# Shaping an antibody against a helix-turn-helix protein

Let us begin with the surface our binder covers: a largely helical patch of a helix-turn-helix domain protein from Rhodobacterales, where nonpolar side chains lie beside lysine and arginine. The binder is an antibody Fv.

The target: MPVNPDFTPRLMKATAAAHYLGISPSKLRALALPVRRAGGNLLYERADLDAWADALPYDGPQEGTDDCNAADTAWNVS

The starting antibody: VH: EVQLVQSGAEVKKPGASVKVSCKASGYIVAVHAMHWVRQAPGQGLEWIGYILALFGYKTYRRKFQGRVTMTADTSTSTVYMELSSLRSEDTAVYYCARLSDETPDLLYWGQGTLVTVSS VL: DVQVTQSPSSLSASVGDRVTITCRSSQSNDDDDDDYYFSWYLHKPGKAPQLLIYEVSNRASGVPDRFSGSGSGTDFTLTISSLQPEDFATYYCQQAYNGLYTFGQGTKVEIK

Computed backbone of the complex, before any changes:
């Protein structure tokens, strides 16, 4: 067991999970993400929150409209 | 704008299966749950379940477990609900619906698909 | 398995009347479980259901202010303060709890 764990817990109640994503608790529940039950608590996995966030598009040049710079991988490489 | 457009009416015999489609536009279907709700003639609304395509996550009301299967094709932005071993009691209008962006409330609805099960 | 009991099953009222519809849930709100939501829907024949009230008391966009919701614990109420001819419809309450969605059986409101 770690003495100094990561500040972000692996499992989060709705309020903490919403804070982690930067959204309201109601908006979090509207995502209908998987939850785990631990007694009377419903908990969100950090990895699932991260996977949801990773699937969001960036606001900006849309796929297809910027293809004139042709599969240019400048922002796909890092 | 979010739009949900469902496949057309179906007539089936008892024991058959039906697969209703719901084509979504105006959002990324993989990251929003798609719910299914039905209404039999003379009856109230009945929640069936939902699919969250990103995780392949599905939740069904117990009475439908074993008979319902929900799938998604994210490349066509289409969600499917298949109900097997049909009975006359499954005659209903079937709706797809999506939650609000802000709260877990069914805000966006498809137009409904009438499924009639008769011998 | 959550049960939501709605009453009355039907009612008749005149234009201008105050109408009250109640729902009772078998599952109360749990302080350690923020996953408890209660909403109201209107459903007219041939149309998709329409969200009226979310999170117990908030009106959805475009819903007239004669519609109000209230309640806590297991008991919830939809009130139409002054019934209008266009309010003929069936009304459903709905609880979202632990990822499961449960509708009341509906209340048919007839205008007389």
């Amino acid at each position: 067991m770690p003495v100094n764990p990561d500040f972000t817990p692996r499992l989060m109640k709705a309020t903490a999970a919403a804070h982690y994503l930067g959204i309201s608790p109601s908006k979090l529940r509207a995502l209908a993400l998987p939850v785990r039950r631990a007694g009377g608590n419903l908990l969100y996995e950090r990895a699932d929150l991260d996977a949801w966030a990773d699937a969001l598009p960036y606001d900006g040049p849309q796929e297809g409209t910027d293809d004139c710079n042709a599969a240019d991988t400048a922002w796909n490489v890092s | 704008e979010v739009q949900l457009v469902q496949s057309g009416a179906e007539v089936k015999k008892p024991g058959a299966s039906v697969k209703v489609s719901c084509k979504a536009s105006g959002y990324i279907v993989a990251v929003h749950a798609m719910h299914w709700v039905r209404q039999a003639p003379g009856q109230g609304l009945e929640w069936i379940g939902y699919i969250l395509a990103l995780f392949g996550y599905k939740t069904y009301r117990r009475k439908f477990q074993g008979r319902v299967t929900m799938t998604a094709d994210t490349s066509t932005s289409t969600v499917y609900m298949e109900l097997s071993s049909l009975r006359s009691e499954d005659t209903a209008v079937y709706y797809c619906a999506r939650l609000s962006d802000e709260t877990p409330d069914l805000l966006y609805w498809g137009q409904g698909t009438l499924v009639t099960v008769s011998s | 398995d959550v049960q939501v009991t709605q009453s009355p099953s039907s009612l008749s009222a005149s234009v201008g009347d105050r109408v009250t519809i109640t729902c009772r849930s078998s599952q109360s709100n749990d302080d350690d479980d923020d996953d408890y939501y209660f909403s109201w829907y209107l459903h007219k024949p041939g149309k998709a259901p329409q969200l009226l009230i979310y999170e117990v008391s908030n009106r959805a966009s475009g819903v007239p202010d004669r519609f109000s919701g209230s309640g806590s614990g297991t008991d919830f109420t939809l009130t139409i303060s002054s019934l209008q001819p266009e309010d003929f419809a069936t009304y459903y309450c709905q609880q979202a709890y632990n990822g499961l969605y449960t509708f009341g059986q509906g209340t048919k409101v007839e205008i007389k």

Every structure and outcome here comes from a computational prediction, not a measurement, and real binding may differ. I call antibody residues heavy or light, numbered sequentially along each chain. Each trial is compared with the best design so far, the working design.

## Trial 1

We start with heavy F55→P, heavy S100→A and light D33→I. The phenylalanine, in CDR-H2, rests against target L33, P34, D48 and A51. The serine grazes target A30, and the aspartate has no steady partner.

The combination is predicted to be deleterious, and the antibody cannot be placed with confidence. Losing that broad aromatic contact is a plausible cause, though we cannot separate the substitutions.

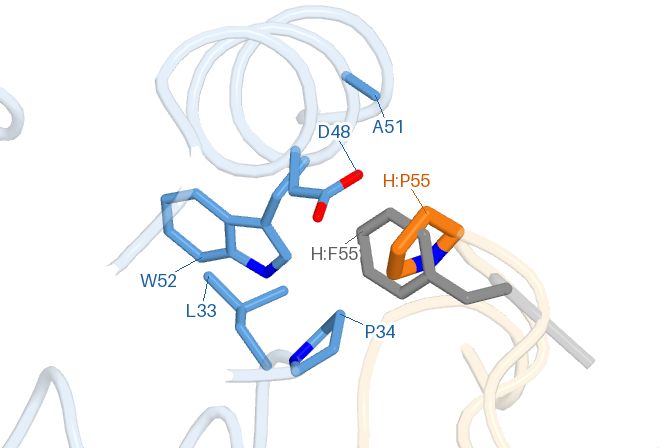
Heavy F55→P near target L33, P34, D48 and A51, with the old side chain gray, the new one orange and the target blue. Here and below, any dashes link polar atoms that lie close in one sampled model; the description keeps to bonds found in a majority of the models.

## Trial 2

Next comes heavy Y57→H, at a CDR-H2 tyrosine lying against target P34.

This is predicted to be neutral, so tyrosine stays. Histidine meets the same proline, suggesting that a smaller ring suffices.

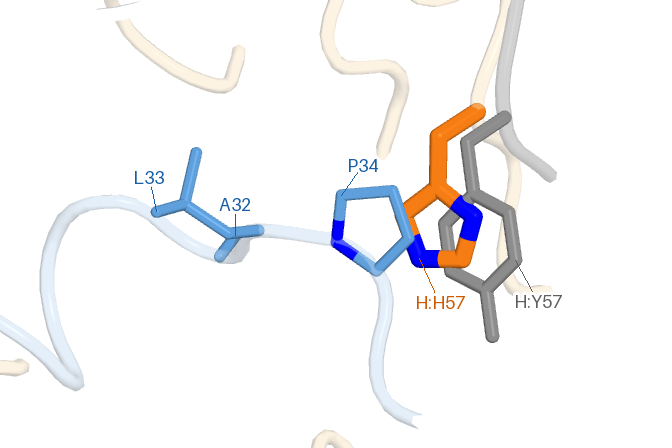
Heavy Y57→H beside target A32, L33 and P34.

## Trial 3

In CDR-H3, consider heavy E102→I. The glutamate holds target K27 through a salt bridge and a hydrogen bond between backbones.

Predicted affinity is lower, and no reliable arrangement emerges. Isoleucine cannot pair with lysine's charge, which probably explains the loss.

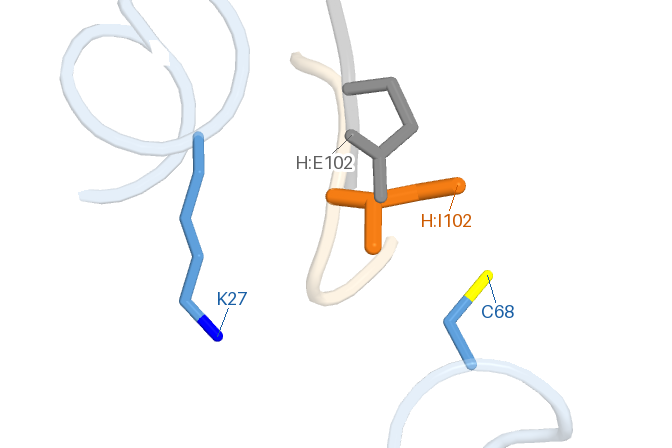
Heavy E102→I with target K27 and C68.

## Trial 4

Now we pair heavy L52→Y with light D34→E. The leucine touches target L33, while the aspartate has a backbone hydrogen bond with target R29.

The pair is inferior by the score, and its placement is uncertain. Both side chains grow, so either might crowd the interface.

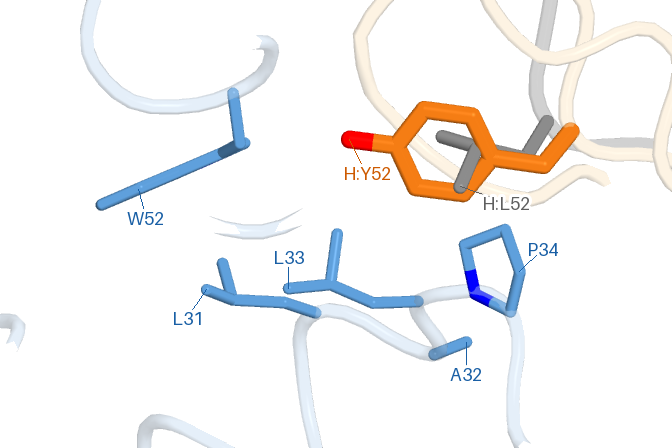
Heavy L52→Y among target L31, A32, L33, P34 and W52.

## Trial 5

Take heavy T103→K with light E55→N. The threonine brushes target S26 and A30, and the glutamate hydrogen-bonds to that same serine.

We get a predicted loss, without a dependable structure. Both substitutions make the antibody more positive near target K27 and R29, which may be unfavorable.

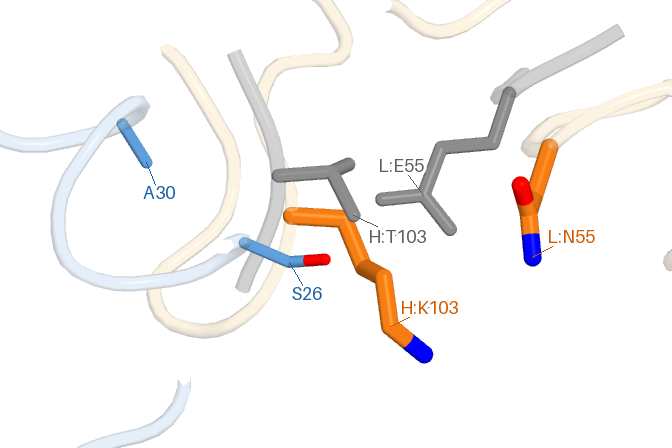
Heavy T103→K and light E55→N near target S26 and A30.

## Trial 6

Here we have heavy V31→Y and heavy Y57→F. The valine skims target W52 and A55, and the tyrosine contacts target P34.

Predicted affinity hardly changes, and neither is kept. Phenylalanine preserves the proline contact, while the new tyrosine leans on target A55 and hydrogen-bonds to its backbone. Losses elsewhere may offset this: heavy I28 leaves target P57, and light D34 drops its bond to target R29.

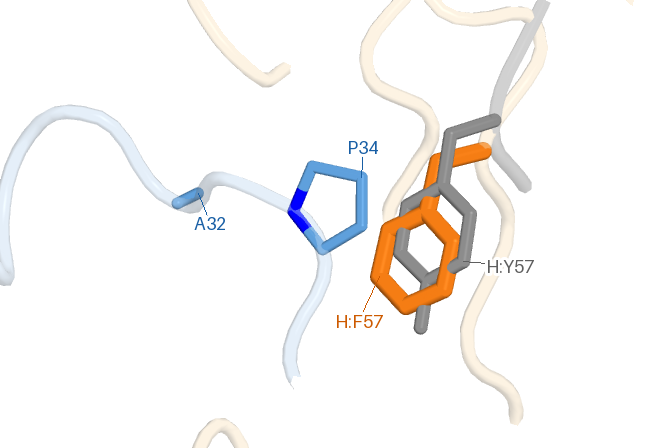
Heavy Y57→F beside target A32 and P34.

## Trial 7

What about heavy T103→S with light G99→Y? The threonine only brushes target S26 and A30, and the glycine, in CDR-L3, makes no lasting contact.

This is a predicted gain, and both enter the working design. The tyrosine lies against target R29, A32 and V35 and hydrogen-bonds to target Y44, although light D34 loses its backbone bond. Since serine behaves much as threonine did, the likelier explanation is the ring filling unused space, but neither substitution is tested alone.

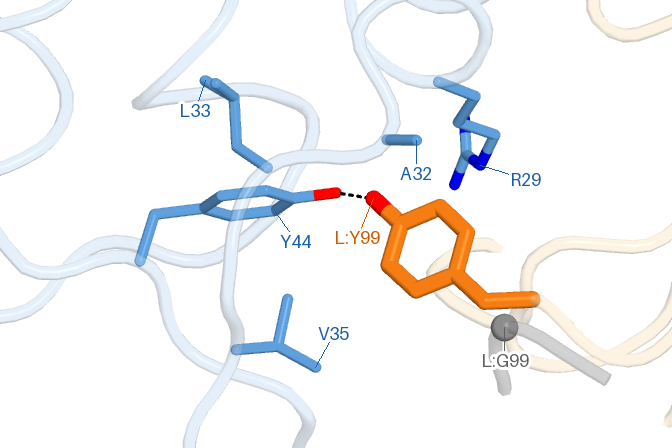
Light G99→Y among target R29, A32, V35 and Y44.

## Trial 8

We turn to heavy Y50→N and light D32→S. The tyrosine covers target A32 and hydrogen-bonds to its backbone; the aspartate has no regular partner.

Predicted affinity is lower. Asparagine scarcely reaches the alanine, and serine finds no steady contact. Heavy F55 also leaves target L33, and light D33 loses a hydrogen bond to target T15. The tyrosine's reach seems to matter.

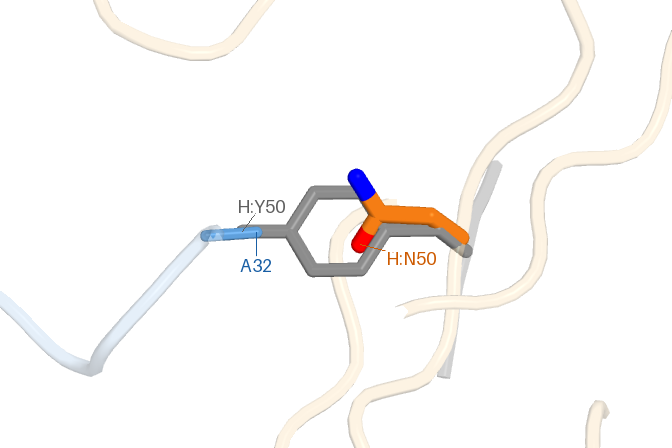
Heavy Y50→N facing target A32.

## Trial 9

Now heavy Y50→V comes with light D33→Y. The tyrosine holds target A32 as before. In the working design, the aspartate touches target K13, hydrogen-bonds to target T15 and has a backbone hydrogen bond with target R29.

The predicted loss is large, leaving no trustworthy placement. Valine, like asparagine, lacks tyrosine's reach, and removing an acid near basic residues may compound the damage.

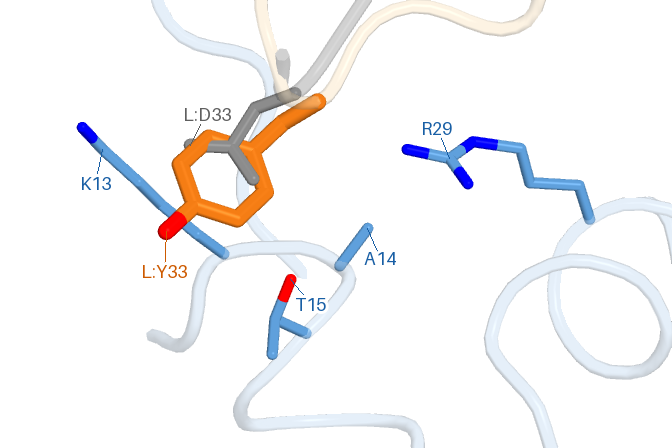
Light D33→Y near target K13, T15 and R29.

## Trial 10

Light A96→F changes a CDR-L3 alanine that has no consistent contact with the target.

It is predicted to be beneficial, and we carry it forward. The ring settles against target R29, while light D33 leaves target K13 and light D35 loses its salt bridge to target R29. Aromatic faces suit arginine's flat, charged end, which may outweigh those losses.

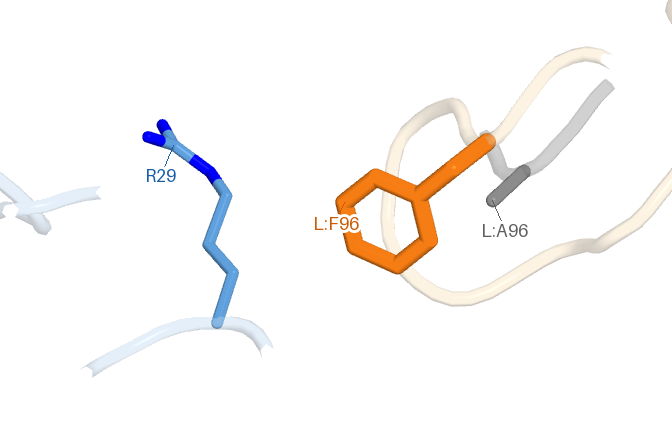
Light A96→F beside target R29.

## Trial 11

Over in CDR-H1, we have heavy H32→R and heavy A33→S. The histidine lacks a steady partner, and the alanine just grazes target A32.

The result is superior by the score, so both stay. Arginine rests on target L31, and serine skims target A30, L31 and A32. Heavy V31 gains a backbone hydrogen bond with target W52 and contact with target A55, though heavy F55 leaves target L33. The whole loop may be seated better.

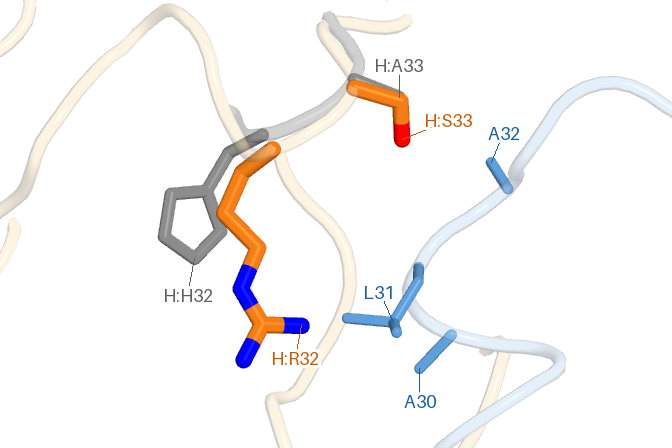
Heavy H32→R and A33→S along target A30, L31 and A32.

## Trial 12

Consider heavy D101→M with light Y37→D. The aspartate lightly touches target K27 and A30, while the tyrosine both presses against and hydrogen-bonds to target S26 and R29.

This is predicted to be deleterious. Methionine remains peripheral, and light D37 makes no steady contact. Light D35 replaces light D33 in bridging to target R29, while heavy R32 leaves target L31 and light D32 leaves target K13. Apparently, a short acid cannot stand in for the tyrosine.

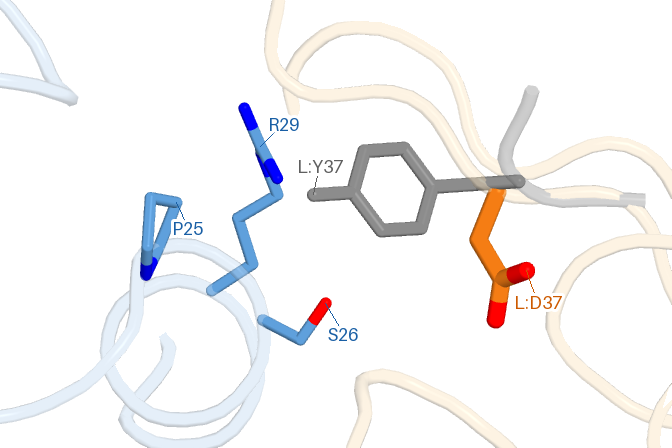
Light Y37→D near target P25, S26 and R29.

## Trial 13

Light D35→N removes a charge from CDR-L1, at a residue that currently has no stable target contact.

The substitution is predicted to be neutral and is not retained. Asparagine gains a hydrogen bond to target S26, so the contacts alone do not explain the tie.

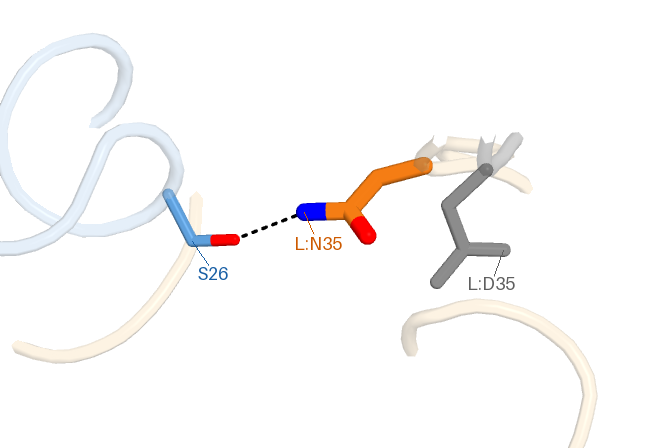
Light D35→N beside target S26.

## Trial 14

Next are heavy S33→W and heavy L99→V. The serine skims target A30, L31 and A32, and the leucine sits against target A30.

Predicted affinity is far lower, with no convincing arrangement of the complex. Tryptophan may be too bulky where alanine and serine fit, and the shorter valine may fail to reach its partner.

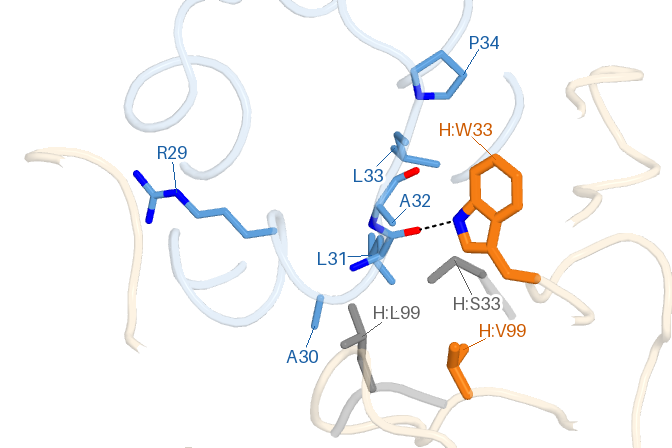
Heavy S33→W and L99→V along target R29 through P34.

## Trial 15

Back in CDR-L3, we combine light N98→E, L100→T and Y101→W. The asparagine contacts target L42; the other two have no steady partners.

Predicted affinity is higher, and all three join the working design. Glutamate keeps the leucine contact and adds a salt bridge to target R37. Heavy F55 regains target L33, while light D32 leaves target K13. The charge pair is the likeliest reason, although threonine and tryptophan, still without steady contacts, could help indirectly.

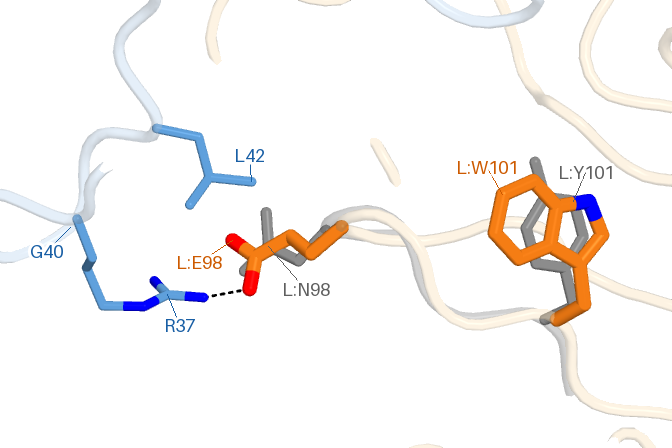
Light N98→E and Y101→W with target R37, G40 and L42.

## Trial 16

Now take heavy I28→R and heavy Y57→L, whose original side chains lie against target P57 and P34, respectively.

The score is about level, so the working design stands. Arginine hydrogen-bonds to the backbone of target A55, but heavy V31 loses its bond with target W52, perhaps an even trade. Leucine keeps its proline contact, so a ring seems optional there.

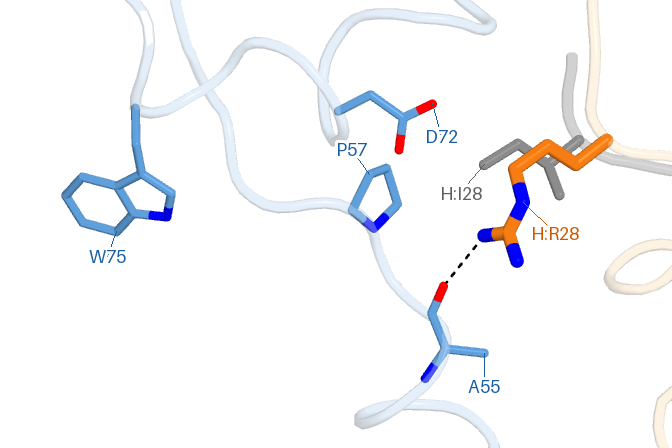
Heavy I28→R near target A55, P57, D72 and W75.

## What this target wants

The best design comes from trial 15 and is far superior to the start by the score. It carries heavy H32→R, A33→S and T103→S, with light A96→F, N98→E, G99→Y, L100→T and Y101→W.

Its sequence: VH: EVQLVQSGAEVKKPGASVKVSCKASGYIVAVRSMHWVRQAPGQGLEWIGYILALFGYKTYRRKFQGRVTMTADTSTSTVYMELSSLRSEDTAVYYCARLSDESPDLLYWGQGTLVTVSS VL: DVQVTQSPSSLSASVGDRVTITCRSSQSNDDDDDDYYFSWYLHKPGKAPQLLIYEVSNRASGVPDRFSGSGSGTDFTLTISSLQPEDFATYYCQQFYEYTWTFGQGTKVEIK

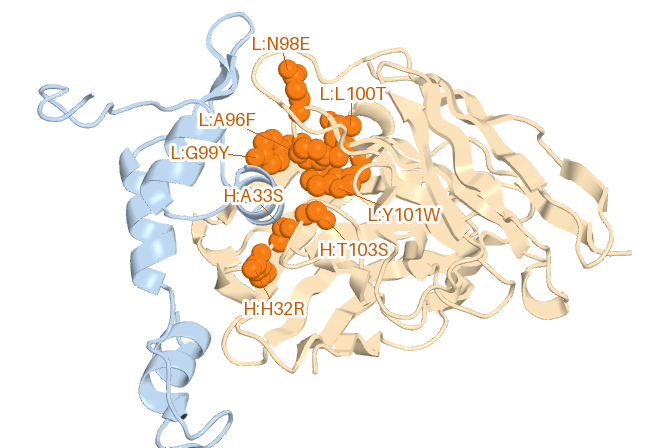
The final complex, with the target pale blue, the antibody pale orange and side chains that differ from the start as orange spheres.

So what do the predictions favor? Around target R29, they favor aromatic side chains: light Y37, F96 and Y99, with the tyrosines also supplying hydrogen bonds. They favor acids that reach a basic partner, with heavy E102 at target K27, light D33 at target R29 and light E98 at target R37.

Across the nonpolar surface, they favor keeping heavy Y50 on target A32, supported by hydrophobic heavy L52, L54, F55 and L99. In CDR-H1, the long heavy R32 works beside a small residue at heavy 33. Heavy 57 is more permissive, accepting histidine, phenylalanine or leucine.

They argue against shortening heavy Y50 or light Y37, adding bulk at heavy 33 or 52, putting proline at heavy 55, and removing the acids facing target S26 and K27. Most of those warnings come from combined substitutions, so hold them as inferences.